Designing a minibinder against a probable nitronate monooxygenase from Bacillota

The target is a probable nitronate monooxygenase from Bacillota, a member of a family of flavin-dependent enzymes that oxidise nitronates. The sequence used here may be one domain of the protein.

The target chain reads: MKKGKGIWVHRELTPTPEAARLAESEGADILIATGYDEGGWIPQNQIGTFSIVPTIVDAVQIPVMATGGINDIRGVRAAFALGAEGVYVGTRFILSDECPASDACKQDIIQSKGTDLVFVSGTQRSTPHTFAKELARLYDAGMSTAELDEKINQIDGLRPGMLEGRLDEGIVSVNTAIDLIKDVKSCEGIVKELMADFID

The site poses a mixed chemical problem. Much of it is greasy: Phe80, Phe93, Ile94, Met162, Leu163, Val191, Leu194, Met195 and Phe198 all offer nonpolar surface. Charged residues are scattered around that surface, with Lys5 and Arg159 positive and Glu85, Glu98, Asp156 and Glu188 negative. A binder therefore has to bury oily side chains while placing the right charge, or none, beside each of these groups. The target also presents strand backbone, at Val87 and Val89, that a binder strand can pair with.

The starting design is a minibinder of 78 residues with two helices and three strands.

The starting binder chain reads: MREARSIEELVEIALEEALRSPDGAAAILERDGRSLLVLVQPERDREGEPIYYSIGLLDDAPEDILAAIVRFRARRRR

A model of the two together, with the target as the first chain:
Amino acid sequence: MKKGKGIWVHRELTPTPEAARLAESEGADILIATGYDEGGWIPQNQIGTFSIVPTIVDAVQIPVMATGGINDIRGVRAAFALGAEGVYVGTRFILSDECPASDACKQDIIQSKGTDLVFVSGTQRSTPHTFAKELARLYDAGMSTAELDEKINQIDGLRPGMLEGRLDEGIVSVNTAIDLIKDVKSCEGIVKELMADFID
Amino acid sequence: MREARSIEELVEIALEEALRSPDGAAAILERDGRSLLVLVQPERDREGEPIYYSIGLLDDAPEDILAAIVRFRARRRR
Repeated sequence: MKKGKGIWVHRELTPTPEAARLAESEGADILIATGYDEGGWIPQNQIGTFSIVPTIVDAVQIPVMATGGINDIRGVRAAFALGAEGVYVGTRFILSDECPASDACKQDIIQSKGTDLVFVSGTQRSTPHTFAKELARLYDAGMSTAELDEKINQIDGLRPGMLEGRLDEGIVSVNTAIDLIKDVKSCEGIVKELMADFID
Repeated sequence: MREARSIEELVEIALEEALRSPDGAAAILERDGRSLLVLVQPERDREGEPIYYSIGLLDDAPEDILAAIVRFRARRRR
């Protein structure tokens, strides 16, 4: 794994101390600790980033990157205070010049509030457009996560809403802290902002 | 893995390499005995087209991680 084969960055979708220790013992080089505030796939144990990060940091000796709701330097500083040695960031970089997501998706995120996000299944959130609202109604009525995730897979996942900008026909998967994202800028600009304490 | 001379170059290297790799890419910037590791992980559609990128940023990577990265880069360039 390490010699000539690259780095194993291990991400537990539902992190626990036991799973973290197992991944470390199997040779993981870096762990990503995923909190409930995450975009994409949400951990089913529903433990927030503020709680799961130090728990996983204490469980292992390898570096931990924090993920889940980190969109600006405050989140980065908080992650480091909790014992993480890095961050893993999705949603903030959707709002980058280099991200292939549509302009409609980027503007939707800028105009949206974290408090308006809906669960489109037990493992996914979205900004609340027509299809996402339909899935949310089905979820609230008791439809299983497996069936809801299959409905999303049948439309090719994130492609319609995010890549193609068809907001009413797809989903826009984001973390809960989207209120903090105010603009689109270069990836370089975002890295400089997030890691200002390193480069300063 | 390539070694960058600036944040701009670090991001450019990692993004360019991620486009060529289904598993993502990494680049490193070393300064004053510390390192910044950038990881780029594409999220792709069914056809393999990237939709967005997740970016990992690791401050001051441990020595054994740096050693592994160096050997990996040498092997990848053959």

Its third strand runs through the middle of the interface. Ile51, Ile55, Leu57 and Asp59 make backbone hydrogen bonds to the target's Ala101, Val89, Val87 and Glu85. In the loop before that strand, Asp45 and Arg46 form salt bridges with the target's Arg159 and Asp156. The first helix lies near the target's Cys187, Glu188 and Val191, and the second lies near Asp29 and Ile30.

Every structure here is a computed model, and the verdicts on binding are predictions too, with no laboratory affinity measurement behind them. Each variant is compared with the parent, meaning the best design so far.

The first variant carries p.Gly56Leu and p.Leu57Met, neighbours on the third strand. In the parent, Gly56 only grazes the target's Met65, Val87 and Tyr88, while Leu57 sits against Val87, Val191, Leu194 and Met195. The pair is predicted to be neutral, and the parent stays. Leu56 now lies on Met65 and Tyr88, and Met57 keeps its backbone bond to Val87, trading Leu194 for Val89 and Phe93. One oily side chain replacing another at position 57 probably changes little.

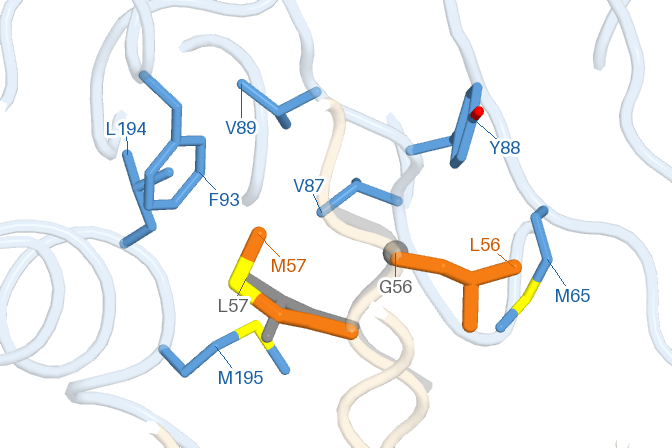
Close-up of p.Gly56Leu and p.Leu57Met with the target's Met65, Val87, Tyr88, Val89, Phe93, Leu194 and Met195; the old side chains are gray, the new ones orange and the target's residues blue. Here and below, any dashes link polar atoms that lie close in one sampled model; the text counts only contacts that most of the models share.

Next come p.Val11Glu on the first helix and p.Leu39Tyr on the second strand. Val11 rests on the target's Cys187 and Val191, and Leu39 on its Val9 and Met65. This variant is predicted to bind worse, so the parent is kept. Glu11 still meets Cys187 but loses Val191, and it now sits near the target's Glu98. Tyr39 reaches Val9, Arg11 and Tyr88. Repulsion between Glu11 and Glu98 may contribute, though the two substitutions are not separated.

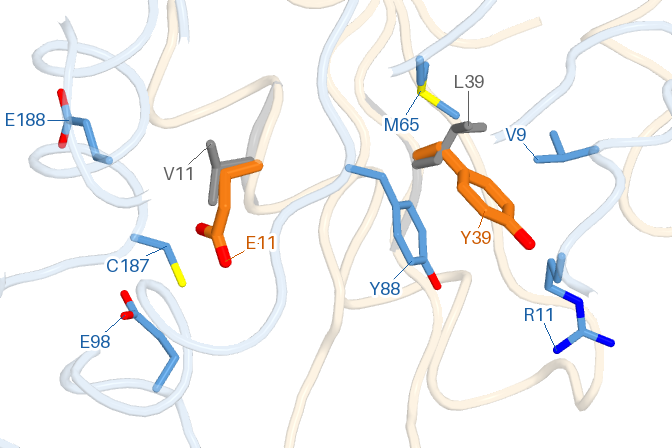
Close-up of p.Val11Glu and p.Leu39Tyr with the target's Val9, Arg11, Met65, Tyr88, Glu98, Cys187 and Glu188.

In the next variant, p.Arg31Ile changes a first-strand residue that merely brushes the target's Ile199 and Asp200. With it comes p.Ile51Tyr, at a third-strand residue that packs against Leu158, Arg159 and Leu163. Predicted binding is weaker, and the parent is unchanged. Tyr51 keeps the backbone bond to Ala101 and its contacts with Leu158 and Leu163, but loses Arg159. Nearby, the binder's Tyr52 comes away from Met162. Tyrosine is much larger than isoleucine and may fit poorly here.

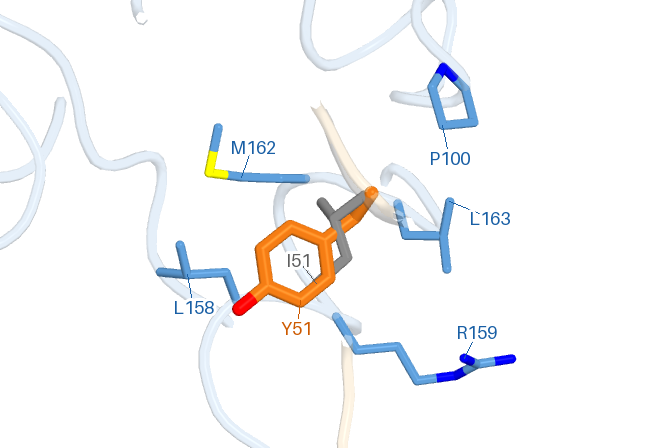
Close-up of p.Ile51Tyr with the target's Pro100, Leu158, Arg159, Met162 and Leu163.

The following variant pairs p.Leu39Ile with p.Glu47Asp. Leu39 packs on the target's Val9 and Met65, whereas Glu47, in the loop before the third strand, has no steady contact. The pair comes out ahead in the prediction and becomes the new parent. Ile39 touches Ile7, Val9, Ile30 and Met65 only lightly, and Asp47 still meets nothing. These contacts do not explain the gain, and neither substitution can be credited alone.

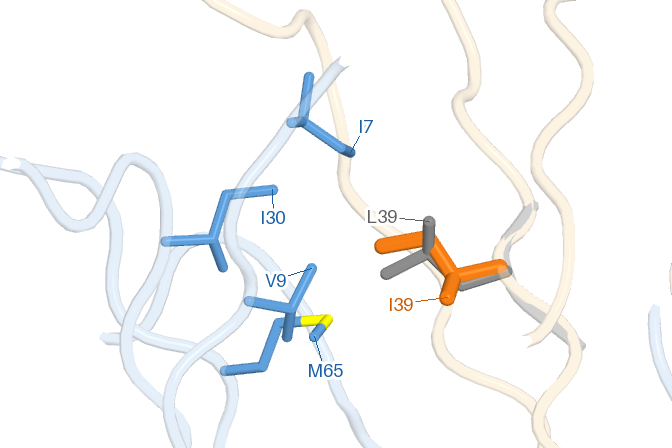
Close-up of p.Leu39Ile with the target's Ile7, Val9, Ile30 and Met65.

On this parent, p.Tyr52Thr is combined with p.Phe72Glu. Tyr52, on the third strand, lies against the target's Ile94 and Met162, and Phe72, on the second helix, against Lys5 and Gly6. Predicted binding is about the same, so neither substitution is carried forward. Thr52 keeps Ile94 and gains Cys99 in place of Met162, while Glu72 stays on Gly6. The binder's Glu49 also forms a salt bridge with Arg159, which may offset the loss of aromatic surface.

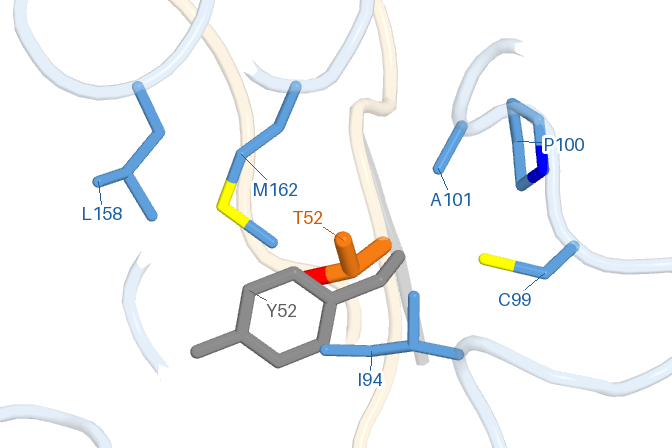
Close-up of p.Tyr52Thr with the target's Ile94, Cys99, Pro100, Ala101, Leu158 and Met162.

Then p.Arg34Gln and p.Arg46Tyr are made together. Arg34 packs on the target's Phe198. Arg46 uses its side chain to hydrogen-bond the backbone of Asn153 and to form a salt bridge with Asp156. The variant is predicted to bind worse, and the parent stays. Tyr46 keeps the bond to Asn153 and still touches Asp156, but it has no charge to pair with that residue. The binder's Asp45 also gives up its salt bridge with Arg159, and Gln34 only skims Phe198. Losing charge pairing is a likely part of the cost.

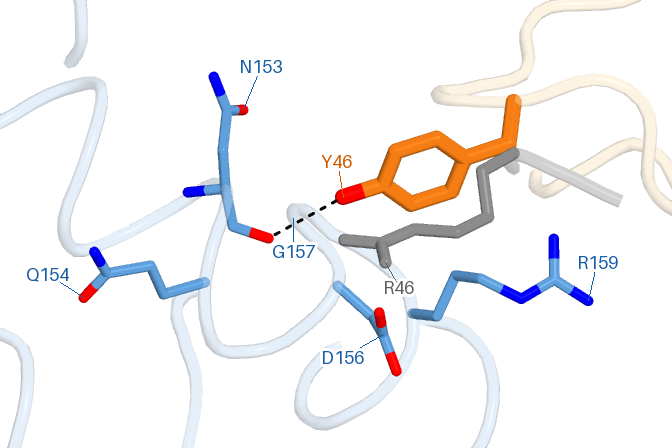
Close-up of p.Arg46Tyr with the target's Asn153, Gln154, Asp156, Gly157 and Arg159.

The next variant has p.Ile39Gly and p.Pro50Met. Ile39 makes light contact with the target's Ile7, Val9, Ile30 and Met65, and Pro50, in the loop, with Pro100 and Leu163. The combination is predicted to be deleterious, and the parent is retained. Gly39 merely brushes Trp8, Met50 settles on Pro100, and the whole binder shifts. Leu58 of the binder loses Ile30 and Pro63. Removing the side chain at position 39 probably leaves space unfilled.

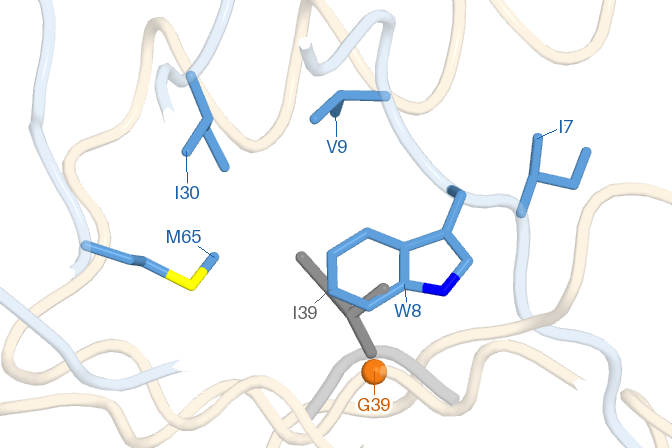
Close-up of p.Ile39Gly with the target's Ile7, Trp8, Val9, Ile30 and Met65.

Position 51 changes again in p.Ile51Met, alongside p.Gly56Asp. Ile51 bonds through its backbone to the target's Ala101 and packs on Leu158 and Leu163, while Gly56 grazes Met65, Val87 and Tyr88. Predicted binding is far weaker, and the parent remains. Met51 holds on to Ala101 and Leu158 but not Leu163. Asp56 gains a salt bridge with Arg11, yet the binder moves, and its Tyr52 loses Met162. The new salt bridge evidently does not compensate in the prediction, and the contacts do not show which substitution does the harm.

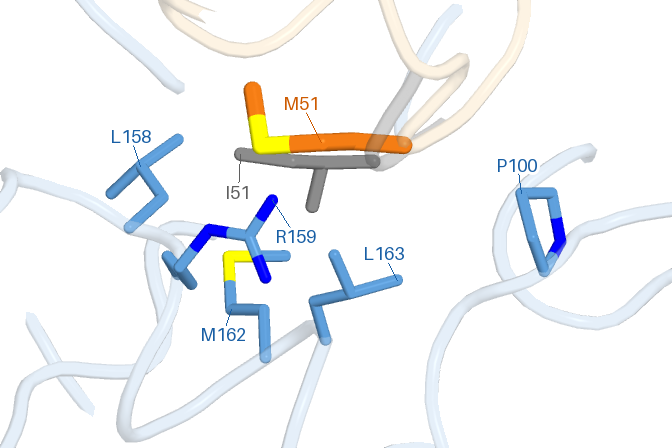
Close-up of p.Ile51Met with the target's Pro100, Leu158, Arg159, Met162 and Leu163.

The next pair is p.Ser35Thr and p.Pro50Asp. Ser35, on the second strand, has no steady target contact, and Pro50 lightly touches Pro100 and Leu163. This variant comes out behind in the prediction, so the parent holds. Thr35 skims Phe198, and Asp50 touches the same residues as the proline did. The second helix rearranges, with Ile65 gaining the target's Ile7 and Ile69 losing it. Nothing in these contacts clearly accounts for the result.

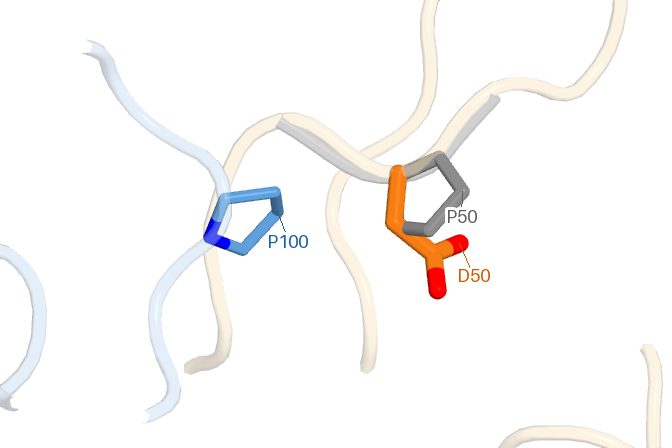
Close-up of p.Pro50Asp with the target's Pro100.

Position 51 is then altered by p.Ile51Ser, together with p.Arg76Glu near the end of the second helix. Ile51 has the same backbone bond and leucine contacts as before, and Arg76 has no steady contact. The prediction is again for worse binding, and the parent is kept. Ser51 retains Leu163 but loses Leu158 and the backbone bond to Ala101. Glu76 comes near the target's Glu12, a like charge, and the binder shifts. Serine is small and polar, so it probably fills this oily spot poorly, although Glu76 could also contribute.

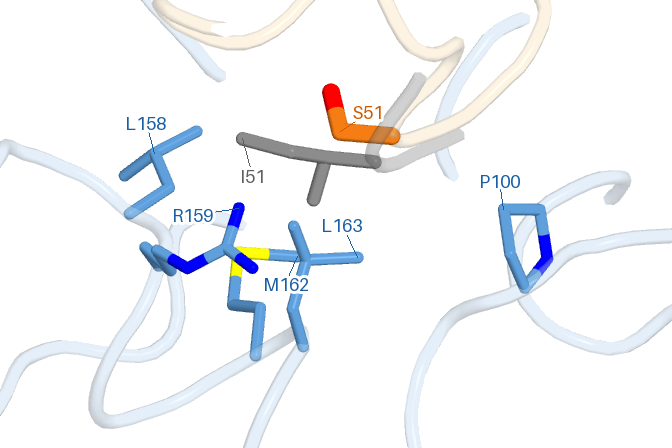
Close-up of p.Ile51Ser with the target's Pro100, Leu158, Arg159, Met162 and Leu163.

In the variant with p.Ile39Gln and p.Glu49Gln, both original residues make only light contact: Ile39 with the target's Ile7, Val9, Ile30 and Met65, and Glu49 with Arg159 and Leu163. The change is predicted to be neutral, and the parent stands. Gln39 brushes Tyr88, while Gln49 keeps its old neighbours and adds Pro100. Glutamine may still occupy space at position 39 that glycine leaves empty.

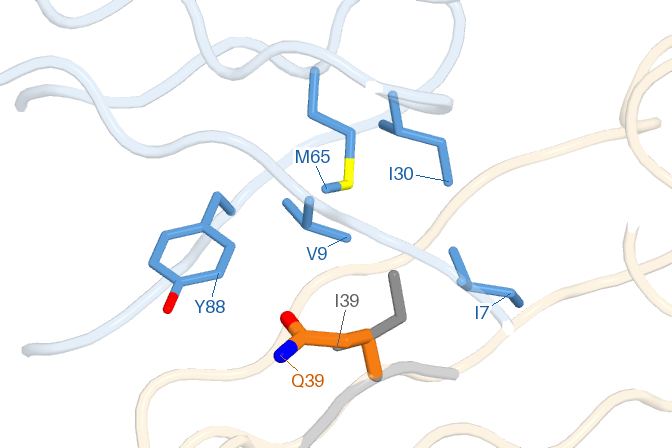
Close-up of p.Ile39Gln with the target's Ile7, Val9, Ile30, Met65 and Tyr88.

Next, p.Val11Ile joins p.Arg34Lys. Val11 sits lightly against the target's Cys187, Glu188 and Val191, and Arg34 packs on Phe198. Predicted binding hardly moves, and the parent is not replaced. Ile11 lies more firmly on Cys187 and Val191, while Lys34 loses steady contact. Isoleucine is only slightly larger than valine and just as oily, which fits a small effect.

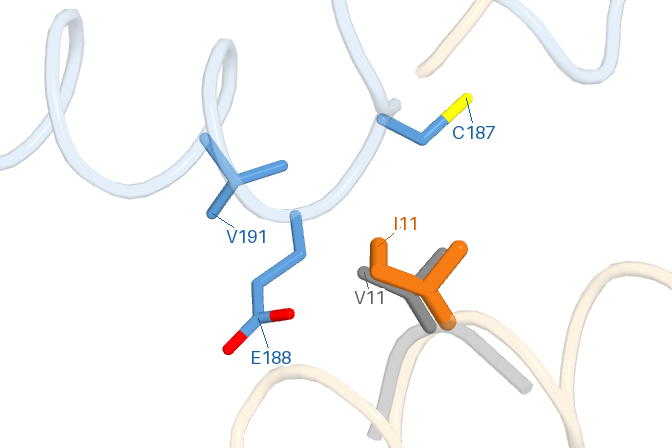
Close-up of p.Val11Ile with the target's Cys187, Glu188 and Val191.

The first helix changes again with p.Glu8Lys, and p.Arg76Glu returns beside it. Glu8 packs on the target's Glu188 despite their like charges, and Arg76 touches nothing steadily. The pair is predicted to be beneficial and is carried forward as the new parent. Lys8 still lies on Glu188, now with the opposite charge, and Glu76 skims Leu13. Replacing repulsion with attraction at Glu188 is a plausible cause, but the two substitutions arrive together.

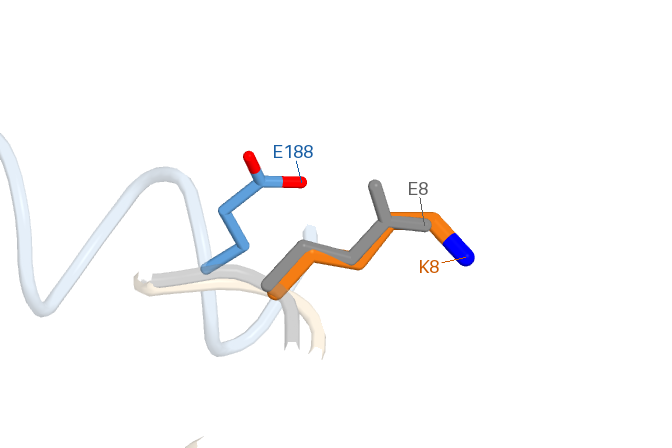
Close-up of p.Glu8Lys with the target's Glu188.

On the updated parent, p.Asp59Leu is made with p.Phe72Glu. Asp59 lies against the target's Phe80 and Phe198 and pairs through its backbone with Glu85, and Phe72 now packs on Val9. This variant is predicted to bind better and becomes the parent. Leu59 keeps all of those contacts and adds Met195, while Glu72 reaches Lys5 and Gly6. Taking a negative charge away from oily surface and from Glu85 probably helps. Glu72 was about neutral in its earlier pairing, which hints at position 59 without settling the matter.

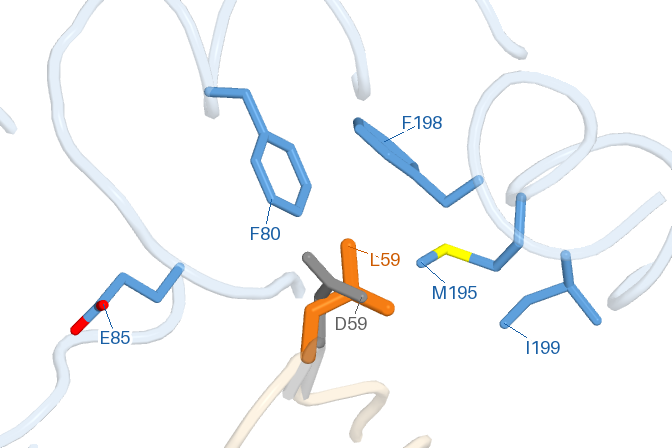
Close-up of p.Asp59Leu with the target's Phe80, Glu85, Met195, Phe198 and Ile199.

The next variant brings p.Arg34Ile and p.Ile55Met. Arg34 only grazes the target's Phe198, and Ile55, in the middle of the third strand, bonds to the backbone of Val89 and packs on Phe93. The prediction shows no real change, so the parent stays. Ile34 moves onto Ile199, and Met55 keeps its contacts while adding Cys187. Both side chains at position 55 are oily, which may be why the swap is tolerated.

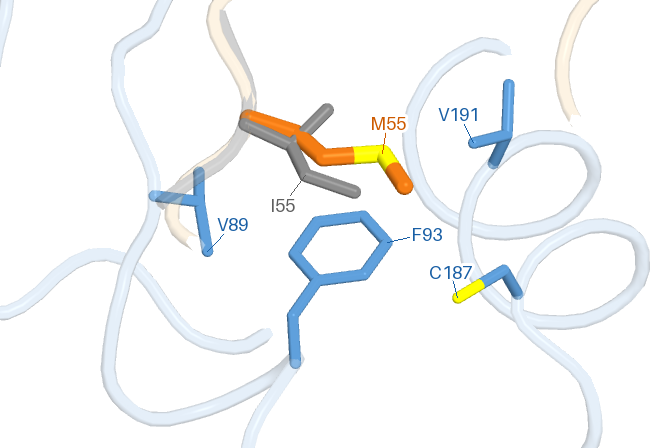
Close-up of p.Ile55Met with the target's Val89, Phe93, Cys187 and Val191.

On the present parent, p.Ile51Met is tried with p.Ala68Thr. Ile51 now packs on the target's Leu158, Arg159, Met162 and Leu163, and Ala68, on the second helix, grazes Lys5, Gly6 and Ile7. Predicted binding is essentially level, and the parent is unchanged. Met51 loses only Met162 and keeps the backbone bond to Ala101, while Thr68 rests on Gly6 and Ile7. Methionine is still oily enough to cover most of the same surface, which may explain the tolerance.

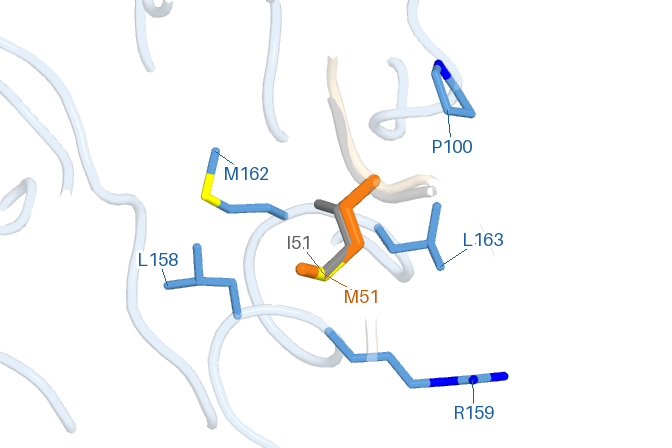
Close-up of p.Ile51Met with the target's Pro100, Leu158, Arg159, Met162 and Leu163.

The variant after that contains p.Gln41Phe and p.Glu72Arg. Gln41, on the second strand, lightly touches the target's Lys5 and Tyr88, and Glu72 packs on Lys5 and Gly6. The two together are predicted to be neutral, and the parent is kept. Phe41 gains Val9 and Arg11 and sits firmly on Tyr88, while Arg72 merely brushes Gly6. Added aromatic contact may be balanced by the loss of an opposite charge beside Lys5.

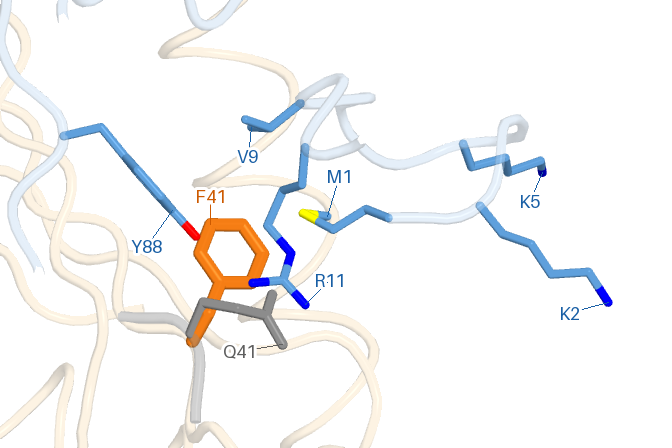
Close-up of p.Gln41Phe with the target's Met1, Lys2, Lys5, Val9, Arg11 and Tyr88.

The next variant has p.Leu59Lys and p.Ile69Pro. Leu59 packs on the target's Phe80, Met195 and Phe198, and Ile69, on the second helix, on Ile7. Predicted binding is about equal, so the parent remains. Lys59 keeps the backbone bond to Glu85 and lies on Phe80, Glu85 and Phe198, but Pro69 has no steady contact. The long carbon chain of lysine can still cover oily surface, and its charge suits Glu85, which may offset what is lost.

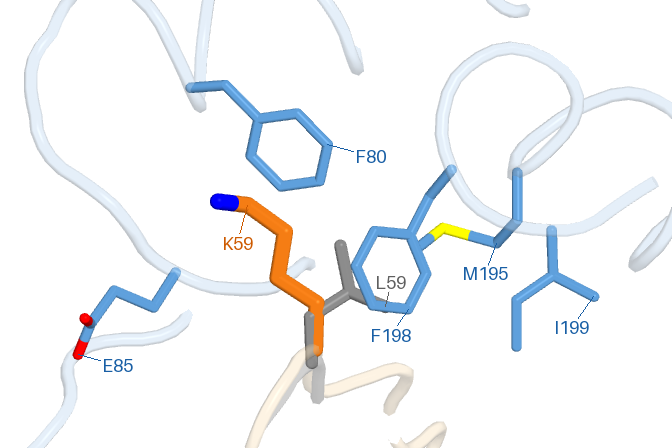
Close-up of p.Leu59Lys with the target's Phe80, Glu85, Met195, Phe198 and Ile199.

That leaves the parent with Leu59 and Glu72 as the best design overall, predicted to bind far better than the start. It carries p.Glu8Lys, p.Leu39Ile, p.Glu47Asp, p.Asp59Leu, p.Phe72Glu and p.Arg76Glu.

The best binder chain reads: MREARSIKELVEIALEEALRSPDGAAAILERDGRSLLVIVQPERDRDGEPIYYSIGLLLDAPEDILAAIVRERARERR

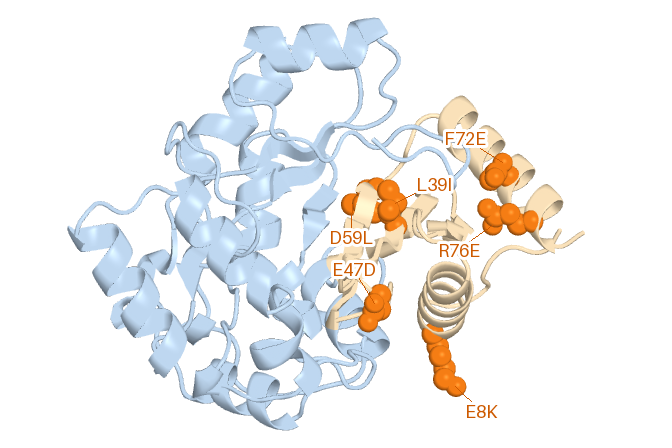
The whole final complex, with the target in pale blue, the binder in pale orange and the side chains that differ from the start shown as orange spheres.

What this target wants, as far as the predictions go, is a third binder strand that pairs with its backbone and presents oily side chains. Position 51 favors isoleucine. Tyrosine and serine there belong to variants that fare worse, while methionine appears in one far worse variant and one neutral one. Positions 55 and 57 accept either their original residue or methionine. Position 59 favors losing aspartate's negative charge beside Glu85, and leucine and lysine come out similar there.

Around that core, charge should complement the target. Lysine at position 8 suits Glu188, Arg46 suits Asp156 and Asp45 suits Arg159. Position 11 is better kept small and oily than acidic, given Glu98 nearby. Position 39 favors isoleucine, tolerates glutamine and does poorly in the variants with glycine or tyrosine. Position 72 seems permissive, and both replacements of Pro50 sit in weaker variants. Because the substitutions came in pairs, each of these preferences is a lead to test singly, not a settled rule.